Biochemist: One tyrosine stands out at this site. It sits in a helix with a phenylalanine right after it and two more tyrosines just beyond, so a binder meets a cluster of aromatic rings. The target is the LexA DNA binding domain-containing protein from Prevotella sp. tf2-5, and the sequence may be only one domain of it. The binder is a minibinder of 83 residues.
Target sequence: MSSFAINYSVDEKNDTFQDLMTRLTAKQKALLLALAHSEKDVQPTSGQFIRKYHLTSASAVQRSLSALQEKDIVTSNNGQYFIYDYFLYYWLKQQ
Starting binder: SLSPEEDELLEYGMRYFKVLRRASRRPGNVLLEADYEELKEIKEELEEFREKVKDDNFLKFHVENLLDEIDQIIEEYEEWLAQ

Backbone model:
Amino acid sequence: MSSFAINYSVDEKNDTFQDLMTRLTAKQKALLLALAHSEKDVQPTSGQFIRKYHLTSASAVQRSLSALQEKDIVTSNNGQYFIYDYFLYYWLKQQ
Amino acid sequence: SLSPEEDELLEYGMRYFKVLRRASRRPGNVLLEADYEELKEIKEELEEFREKVKDDNFLKFHVENLLDEIDQIIEEYEEWLAQ
């Protein structure tokens, strides 16, 4: 698999994802980045997660999760939270 | 870094996107028979990959989304052929 093709695909979406990030609050961005870099079965409102990613509180995280779900950026299933767009997930892991 | 299975899914996504990109860059944005055949190959490989990752809810979610997109294009092309 050519790394050039992968890099070109990410670059083509870069402006779209940067624009998406400009529409989020600082807390929403921090949470989204934390979700991208964490284990998929983590509870984002847990004290361990909050301390690891320097988030403010469980209630602030919950409000940010709700906002990201309303924007269709994040979905939940059986208490797990996933980033909807797989290329966005990959792009966020690079940040 | 991505796990091996996450890397494999990314490669399927890139193969799919490459087909769409080359079709969109042709005059008239046409899907050719070679593109359709490549999409069918990607679909077959993804169906095998789906079984491999069936116990991973995150990967399963994304594999199903990618398959749904590919299936929609294949169905439209086959309907066009049947006209």
How does the starting design meet that tyrosine?

Structural biologist: The tyrosine is the target's Y86, with F87, Y89 and Y90 following it. In the modelled complex, the binder's L9 and L10 in helix 1 and F58 and H62 in helix 3 all lie against Y86, and the backbone of the binder's E6 hydrogen-bonds to it. The E6 side chain also hydrogen-bonds to Y89. Elsewhere, the binder's F61 sits against T75, F82 and Y84, and its helix 1 runs on toward the target's N-terminal segment, where I6 and Y8 lie. All of this comes from computation: the structures are models and the effects are judged from predicted interfaces, with no laboratory measurement behind them.

Biochemist: The first edit is Q72K, in the binder's helix 3. It swaps a neutral polar side chain for a positively charged one. What happens?

Structural biologist: The variant is a better predicted binder than the starting design, so it becomes the parent. Q72 has no steady contact with the target, and K72 only grazes Y8. The binder also settles into a somewhat different pose, in which its F17 and S24 reach V10 and its A23 reaches I6. Those contacts may contribute, but the lysine's own contact is too slight to explain the gain.

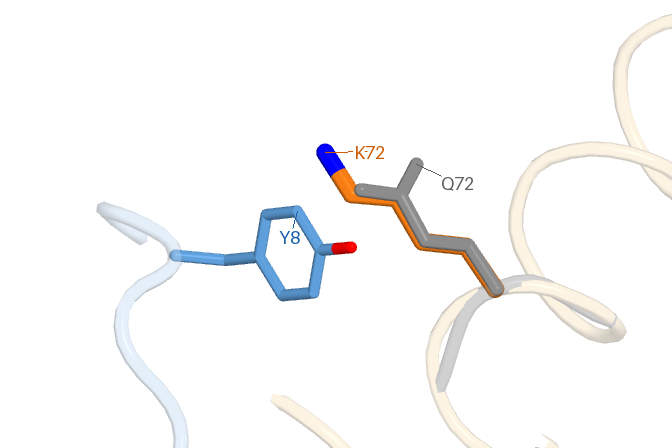
Close-up of Q72K, with the old side chain in gray, the new one in orange and the target's Y8 in blue; the old binder is laid onto the new pose. Each close-up shows one of several predicted models, with close polar atoms joined by dashes; the text counts only contacts that most of the models share.

Biochemist: Next come three edits together, F17D + E75K + E76G. The first is in helix 1 and the other two are near the end of helix 3. How does the variant compare?

Structural biologist: Predicted binding is stronger, and the triple variant is the new parent. F17 lies against V10, K13 and F87 of the target. D17 instead hydrogen-bonds to Y8 while still touching Y8 and F87. The binder's R21 now hydrogen-bonds to the backbone of V10 and D11, and L20 reaches I6. On the other side of the ledger, E76 gives up most of its contact with F4 when it becomes glycine, and residue 75 has no steady contact either way. An acidic side chain plausibly suits a spot beside a tyrosine hydroxyl and a lysine, but with three edits made at once, none can be credited alone.

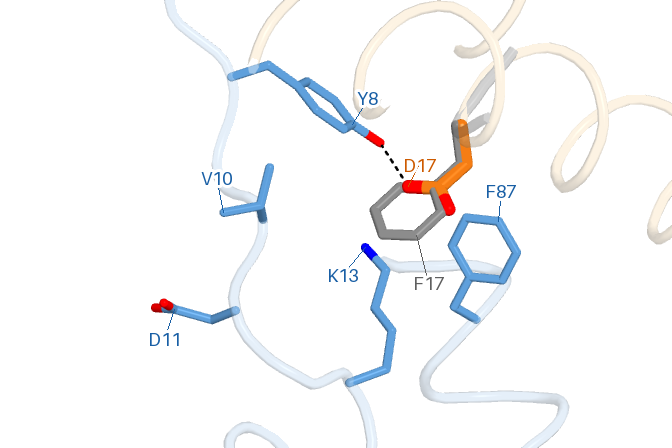
Close-up of F17D, showing the target's Y8, V10, D11, K13 and F87.

Biochemist: Now M14Y + G28L + H62M. That puts a larger aromatic in helix 1, a leucine in the loop after it, and a methionine in place of the histidine in helix 3.

Structural biologist: This variant is a far poorer predicted binder, and the parent stays. In the parent, H62 hydrogen-bonds to the backbone of I83 and rests against Y84 and Y86, while M14 and G28 make only marginal contacts with F87 and A5. The variant's modelled pose is too uncertain to say what replaces them. Methionine cannot supply the histidine's hydrogen bond, which may matter, but this trial doesn't separate the three edits.

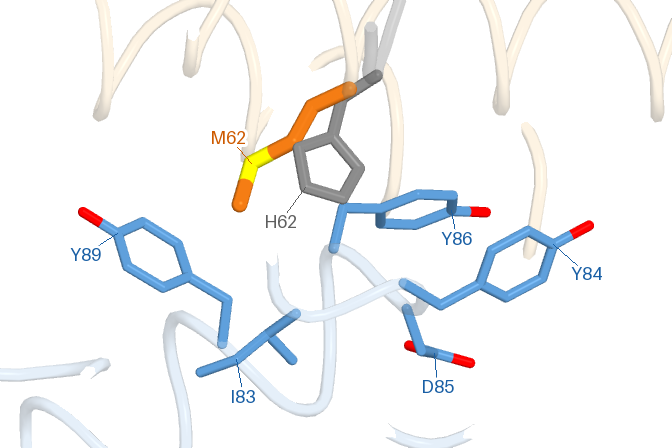
Close-up of H62M, showing the target's I83, Y84, D85, Y86 and Y89.

Biochemist: Take a single edit, E6W, near the start of helix 1. A charged side chain gives way to a large aromatic one, close to a target helix rich in aromatics.

Structural biologist: Predicted binding is far weaker, so the parent is unchanged. E6 holds two tyrosines in the parent: its backbone hydrogen-bonds to Y86, and its side chain hydrogen-bonds to Y89 and lies against it. The model gives no reliable placement for W6. A likely reason is that tryptophan is much bulkier and has no carboxylate to offer Y89.

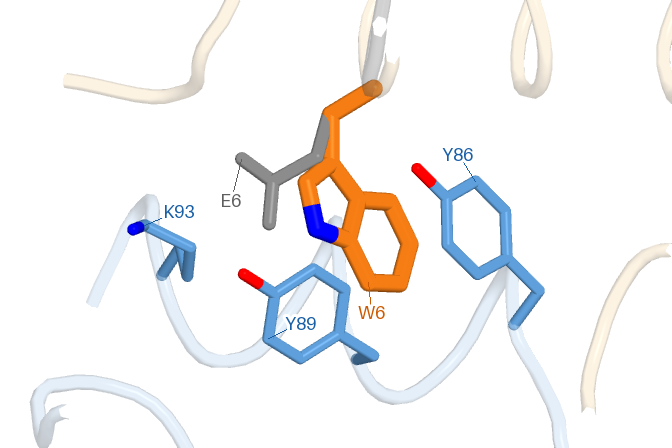
Close-up of E6W, laid onto the earlier design's pose, with the target's Y86, Y89 and K93.

Biochemist: H62I returns to the histidine in helix 3, this time alone. Isoleucine is greasy and branched. Does the position accept it?

Structural biologist: No, the variant is a far poorer predicted binder and is not carried forward. The parent's H62 bonds through its side chain to the backbone of I83 and sits against Y84 and Y86. The pose with I62 can't be trusted in detail, so the new contacts are unknown. What is certain is that isoleucine's side chain cannot hydrogen-bond, and losing that ability is a reasonable explanation.

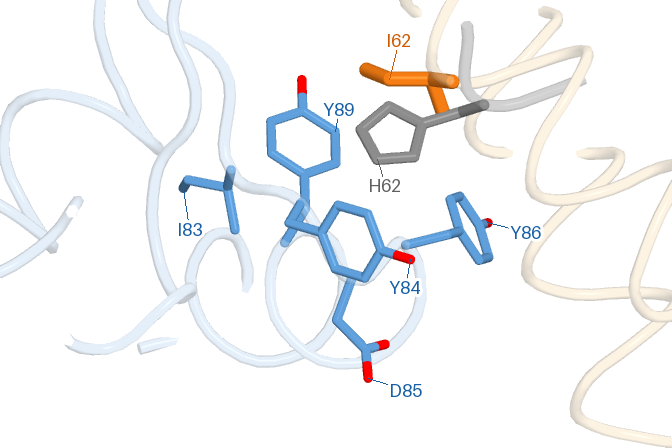
Close-up of H62I, showing the target's I83, Y84, D85, Y86 and Y89.

Biochemist: L20F, in the second half of helix 1, keeps the side chain hydrophobic but makes it larger and aromatic.

Structural biologist: It is a far poorer predicted binder than the parent, which stays in place. L20 nestles against both I6 and Y8, whereas F20 keeps only I6. The neighbours suffer too: D17 loses its hydrogen bond to Y8, and R21 loses its contact with V10, including the hydrogen bond to that residue's backbone. A new salt bridge between the binder's E6 and the target's K40 doesn't make up for this. The extra size of phenylalanine probably disturbs a spot that leucine fits.

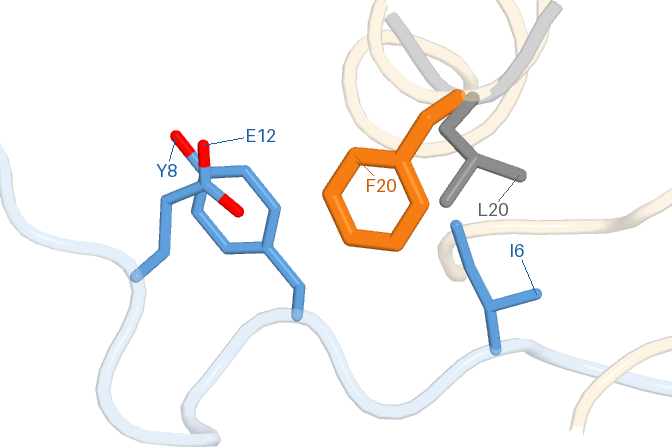
Close-up of L20F, showing the target's I6, Y8 and E12.

Biochemist: V30G sits in the loop after helix 1 and strips a small hydrophobic side chain away. How much does that change?

Structural biologist: Predicted binding is weaker, though the drop is not among the largest, and the parent holds. V30 leans on the target's S3; G30 has only faint contact with S3, F4 and A5. Farther along, R21 loses its hydrogen bond to the backbone of V10, and S24 swaps its hydrogen bond to the backbone of Y8 for simple contact with that residue. Glycine has no side chain to cover S3 and makes a loop more flexible, and either could contribute.

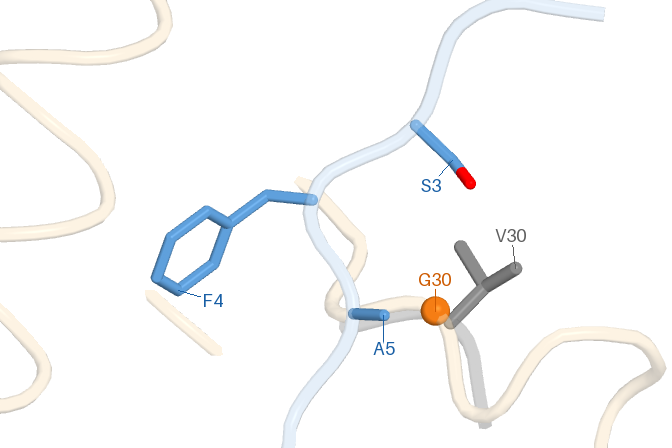
Close-up of V30G, showing the target's S3, F4 and A5.

Biochemist: Another triple follows, L9V + G28S + F61S. It trims a leucine in helix 1, adds a hydroxyl in the loop and replaces a phenylalanine in helix 3 with serine.

Structural biologist: The result is a far poorer predicted binder, so the parent remains. The clearest local change is at position 61: F61 covers T75, N77, F82 and Y84, while S61 just about reaches N77. V9 still contacts Y86, and S28 touches A5 as lightly as glycine did. E6 also loses its contact with Y89. Swapping a large aromatic for a small polar side chain is a plausible main cost, but the edits came together and the blame can't be fixed on one.

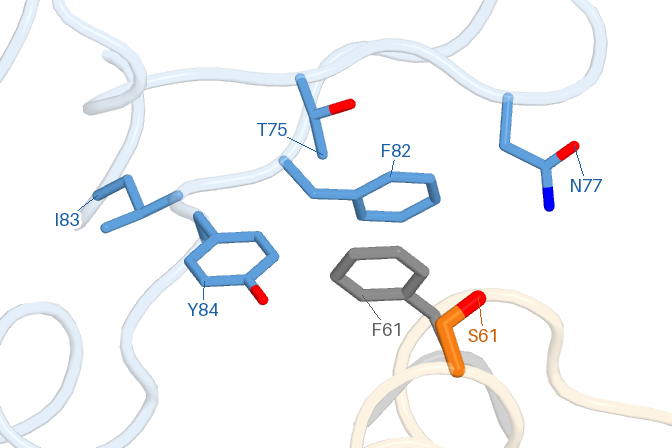
Close-up of F61S, showing the target's T75, N77, F82, I83 and Y84.

Biochemist: L9K tests the same helix 1 position alone. Lysine is long enough to stay in reach of the target but carries a positive charge.

Structural biologist: Predicted binding is far weaker, and the edit is dropped. K9 does still lie against Y86, just as L9 does, so the contact survives in name. What disappears is farther down the helix: the hydrogen bonds from R21 to the backbone of V10 and from S24 to the backbone of Y8. One inference is that a charged side chain is costly to place where leucine meets an aromatic ring.

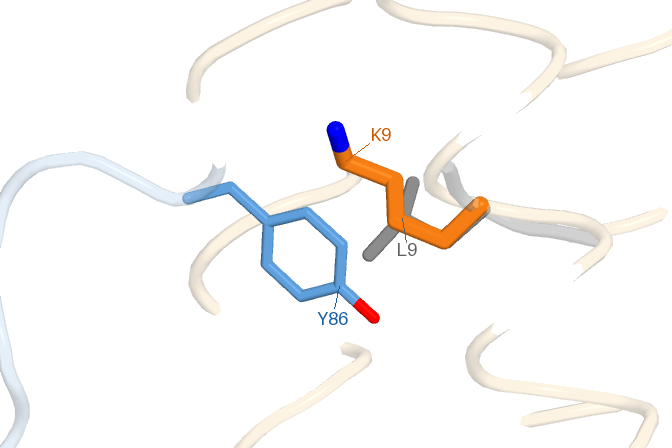
Close-up of L9K, showing the target's Y86.

Biochemist: D17F puts back the phenylalanine the starting design has at this position, while the parent's other edits stay. What does that isolate?

Structural biologist: It isolates the aspartate, and the reversal makes a far poorer predicted binder. The parent keeps D17. That residue hydrogen-bonds to Y8 and touches Y8 and F87; F17 contacts K13 instead. L20 moves off I6, and R21 loses its hydrogen bonds to the backbone of V10 and D11. M14 gains contact with F87, and E6 gains a salt bridge with K40, without rescuing the variant. The likeliest reason is that phenylalanine cannot replace the aspartate's polar contact with Y8.

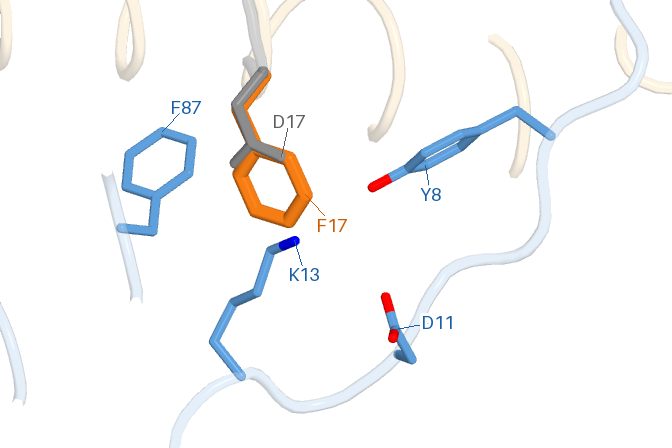
Close-up of D17F, showing the target's Y8, D11, K13 and F87.

Biochemist: L20D + F58L + L59F changes both helices: an acid replaces a leucine in helix 1, and a leucine and a phenylalanine trade places at neighbouring positions in helix 3.

Structural biologist: This one is a poorer predicted binder, and the parent stands. D20 has no steady contact, where L20 met I6 and Y8. F58 spans K40, F82, Y86 and Y89, but L58 keeps only Y89, and F59 adds little beyond the slight touch on Y86 that L59 already has. The pose shifts as well, bringing E6 into a salt bridge with K93 and L2 against Q94. Lost hydrophobic cover is a fair inference, though the share of each edit is unknown.

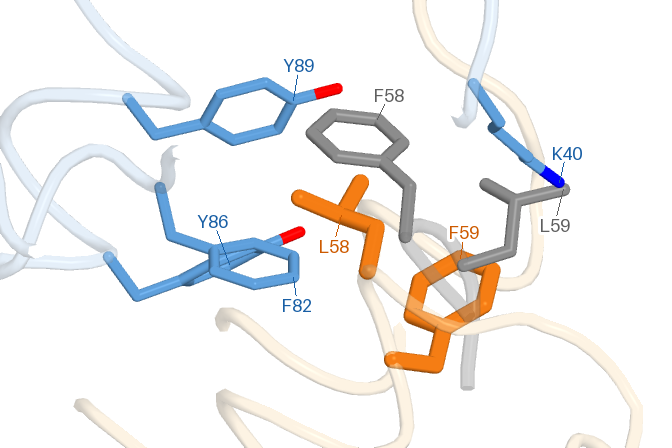
Close-up of F58L + L59F, showing the target's K40, F82, Y86 and Y89.

Biochemist: G13Y, in the middle of helix 1, goes from no side chain at all to a large aromatic one. Is there room?

Structural biologist: There appears to be, because the variant is a better predicted binder and becomes the new parent. G13 scarcely meets F87, while Y13 lies against both Y86 and F87. The straightforward inference is that an aromatic side chain adds contact with the target's aromatic cluster where glycine offers almost none.

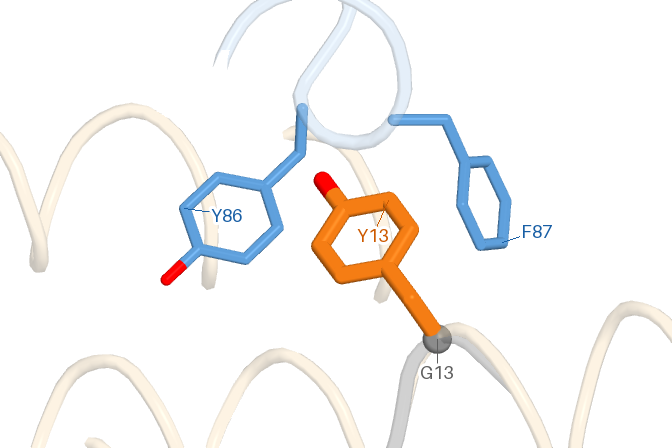
Close-up of G13Y, showing the target's Y86 and F87.

Biochemist: In this new parent, D17A cuts the aspartate back to a methyl group. What does that do?

Structural biologist: Predicted binding is far weaker, so D17 stays. In the current parent it hydrogen-bonds to Y8 and also forms a salt bridge with K13. A17 still touches Y8 and F87 but can do neither of those things. The pose shifts, L20 leaves I6, and R21 turns from V10 to a salt bridge with the target's E12. Loss of the acidic group is the simplest explanation, and it also fits the poor showing of phenylalanine here.

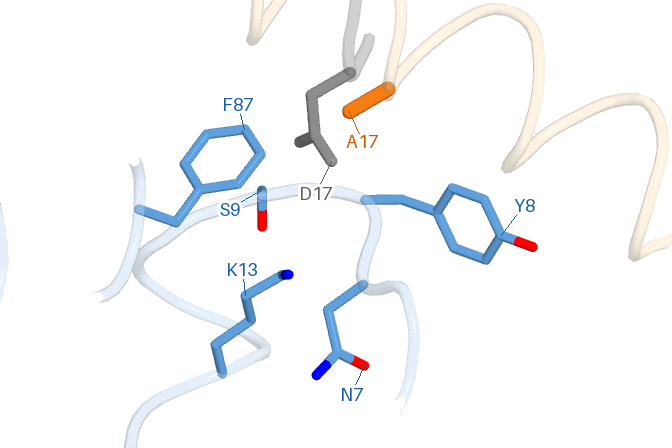
Close-up of D17A, showing the target's N7, Y8, S9, K13 and F87.

Biochemist: Y16V + D17Y + L20W remodels that same stretch of helix 1, with three edits within five residues.

Structural biologist: The variant is a far poorer predicted binder, and the parent is kept. Y16 and L20 both lie against Y8, and L20 also meets I6; V16 and W20 have no steady contact. Y17 hydrogen-bonds to E12 and touches K13 and F87, but the salt bridge to K13 is gone. In the shifted pose, R21 lets go of Y8 and V10, while L10 and M14 pick up I6. The lost acid is one plausible cost, but the trial can't apportion the damage.

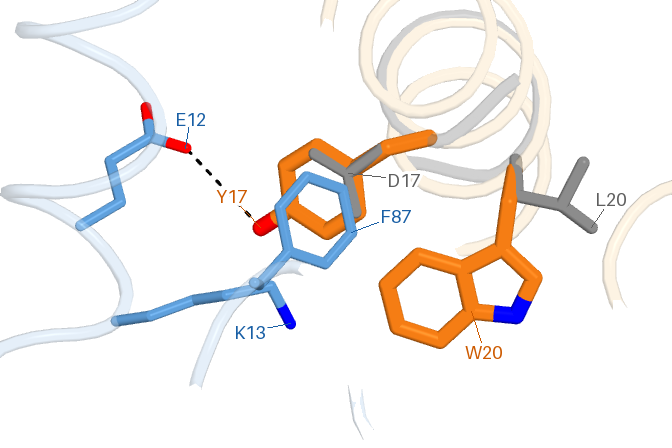
Close-up of D17Y + L20W, with the old binder laid onto the new pose, showing the target's E12, K13 and F87.

Biochemist: L2Y is at the binder's N-terminal end, in the loop before helix 1. It offers a larger side chain with a hydroxyl.

Structural biologist: Predicted binding is about the same, so the parent is retained. L2 rests on Y90 and K93. Y2 keeps both, adds Q94, and hydrogen-bonds to the backbone of Y90 and Q94. E6 also gains a salt bridge with K93, and D7 a hydrogen bond to Y90. On contacts alone one would expect a gain, and nothing in the model explains why there is none.

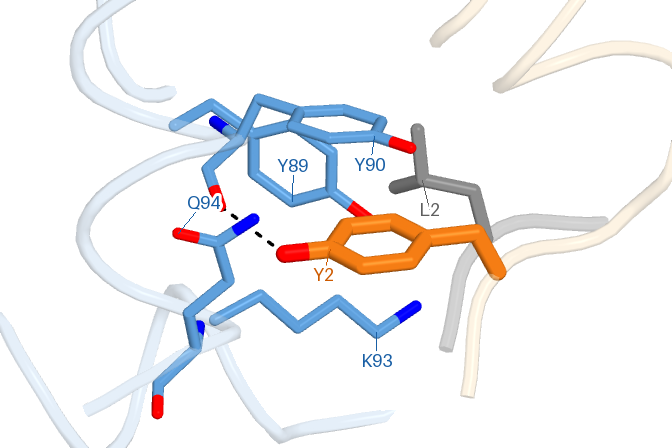
Close-up of L2Y, showing the target's Y89, Y90, K93 and Q94.

Biochemist: H62L puts leucine at the helix 3 histidine, another hydrophobic side chain without a polar group.

Structural biologist: It is a far poorer predicted binder, and the parent is unchanged. Here the pose is clear enough to read: L62 still meets Y86 but loses Y84 and the hydrogen bond to the backbone of I83. E6 gains a salt bridge with K40, which doesn't compensate. As with isoleucine, the missing hydrogen bond is the likely reason.

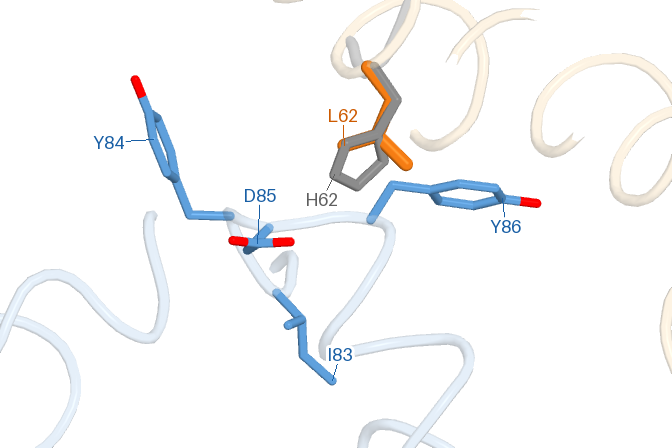
Close-up of H62L, showing the target's I83, Y84, D85 and Y86.

Biochemist: Which design is the best overall, then?

Structural biologist: The parent that came from G13Y. It carries G13Y + F17D + Q72K + E75K + E76G, and it is a far better predicted binder than the starting design.
Best design: SLSPEEDELLEYYMRYDKVLRRASRRPGNVLLEADYEELKEIKEELEEFREKVKDDNFLKFHVENLLDEIDKIIKGYEEWLAQ

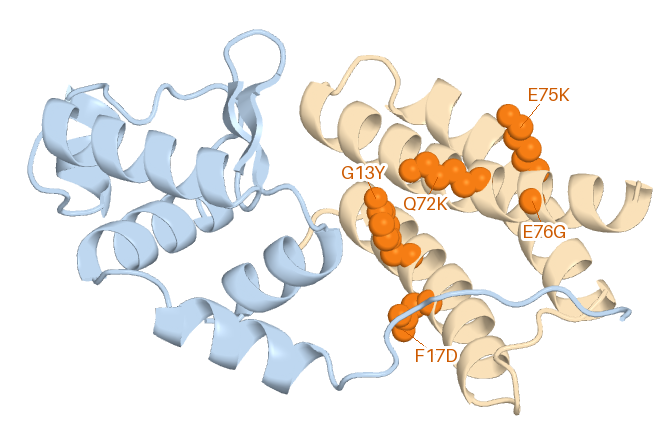
The whole final complex, with the target in pale blue, the binder in pale orange and the side chains that differ from the start as orange spheres.

Biochemist: What does this target want from a binder?

Structural biologist: The predictions favor matching three areas. Against the aromatic helix, they favor leucine at L9, where lysine alone does badly, and tyrosine at Y13, beside Y86 and F87. E6 should keep its acid for Y89; tryptophan is a poor substitute.

Near Y8 and K13, the predictions favor aspartate at D17. Phenylalanine and alanine each fail there alone, and tyrosine fails in company. L20 should stay a leucine: phenylalanine alone is much worse, and aspartate and tryptophan appear only in poorer combinations. V30 is worth keeping over glycine.

Along the strands, H62 needs a side chain that can hydrogen-bond to the backbone of I83. Isoleucine and leucine each fail alone, and methionine fails in a combination. F58 and F61 look like useful hydrophobic cover, but they were changed only alongside other edits, so that advice is tentative. L2 is more forgiving, since tyrosine does equally well.

Biochemist: And what should a designer avoid?

Structural biologist: Avoid trading a specific polar contact for general greasiness, and avoid putting a charge where leucine meets the aromatic cluster. Don't simply tally contacts either, as L2Y shows. It is also worth watching R21: its contact with V10 is lost or reduced in many of the poorer variants, though whether that is a cause or a symptom remains open.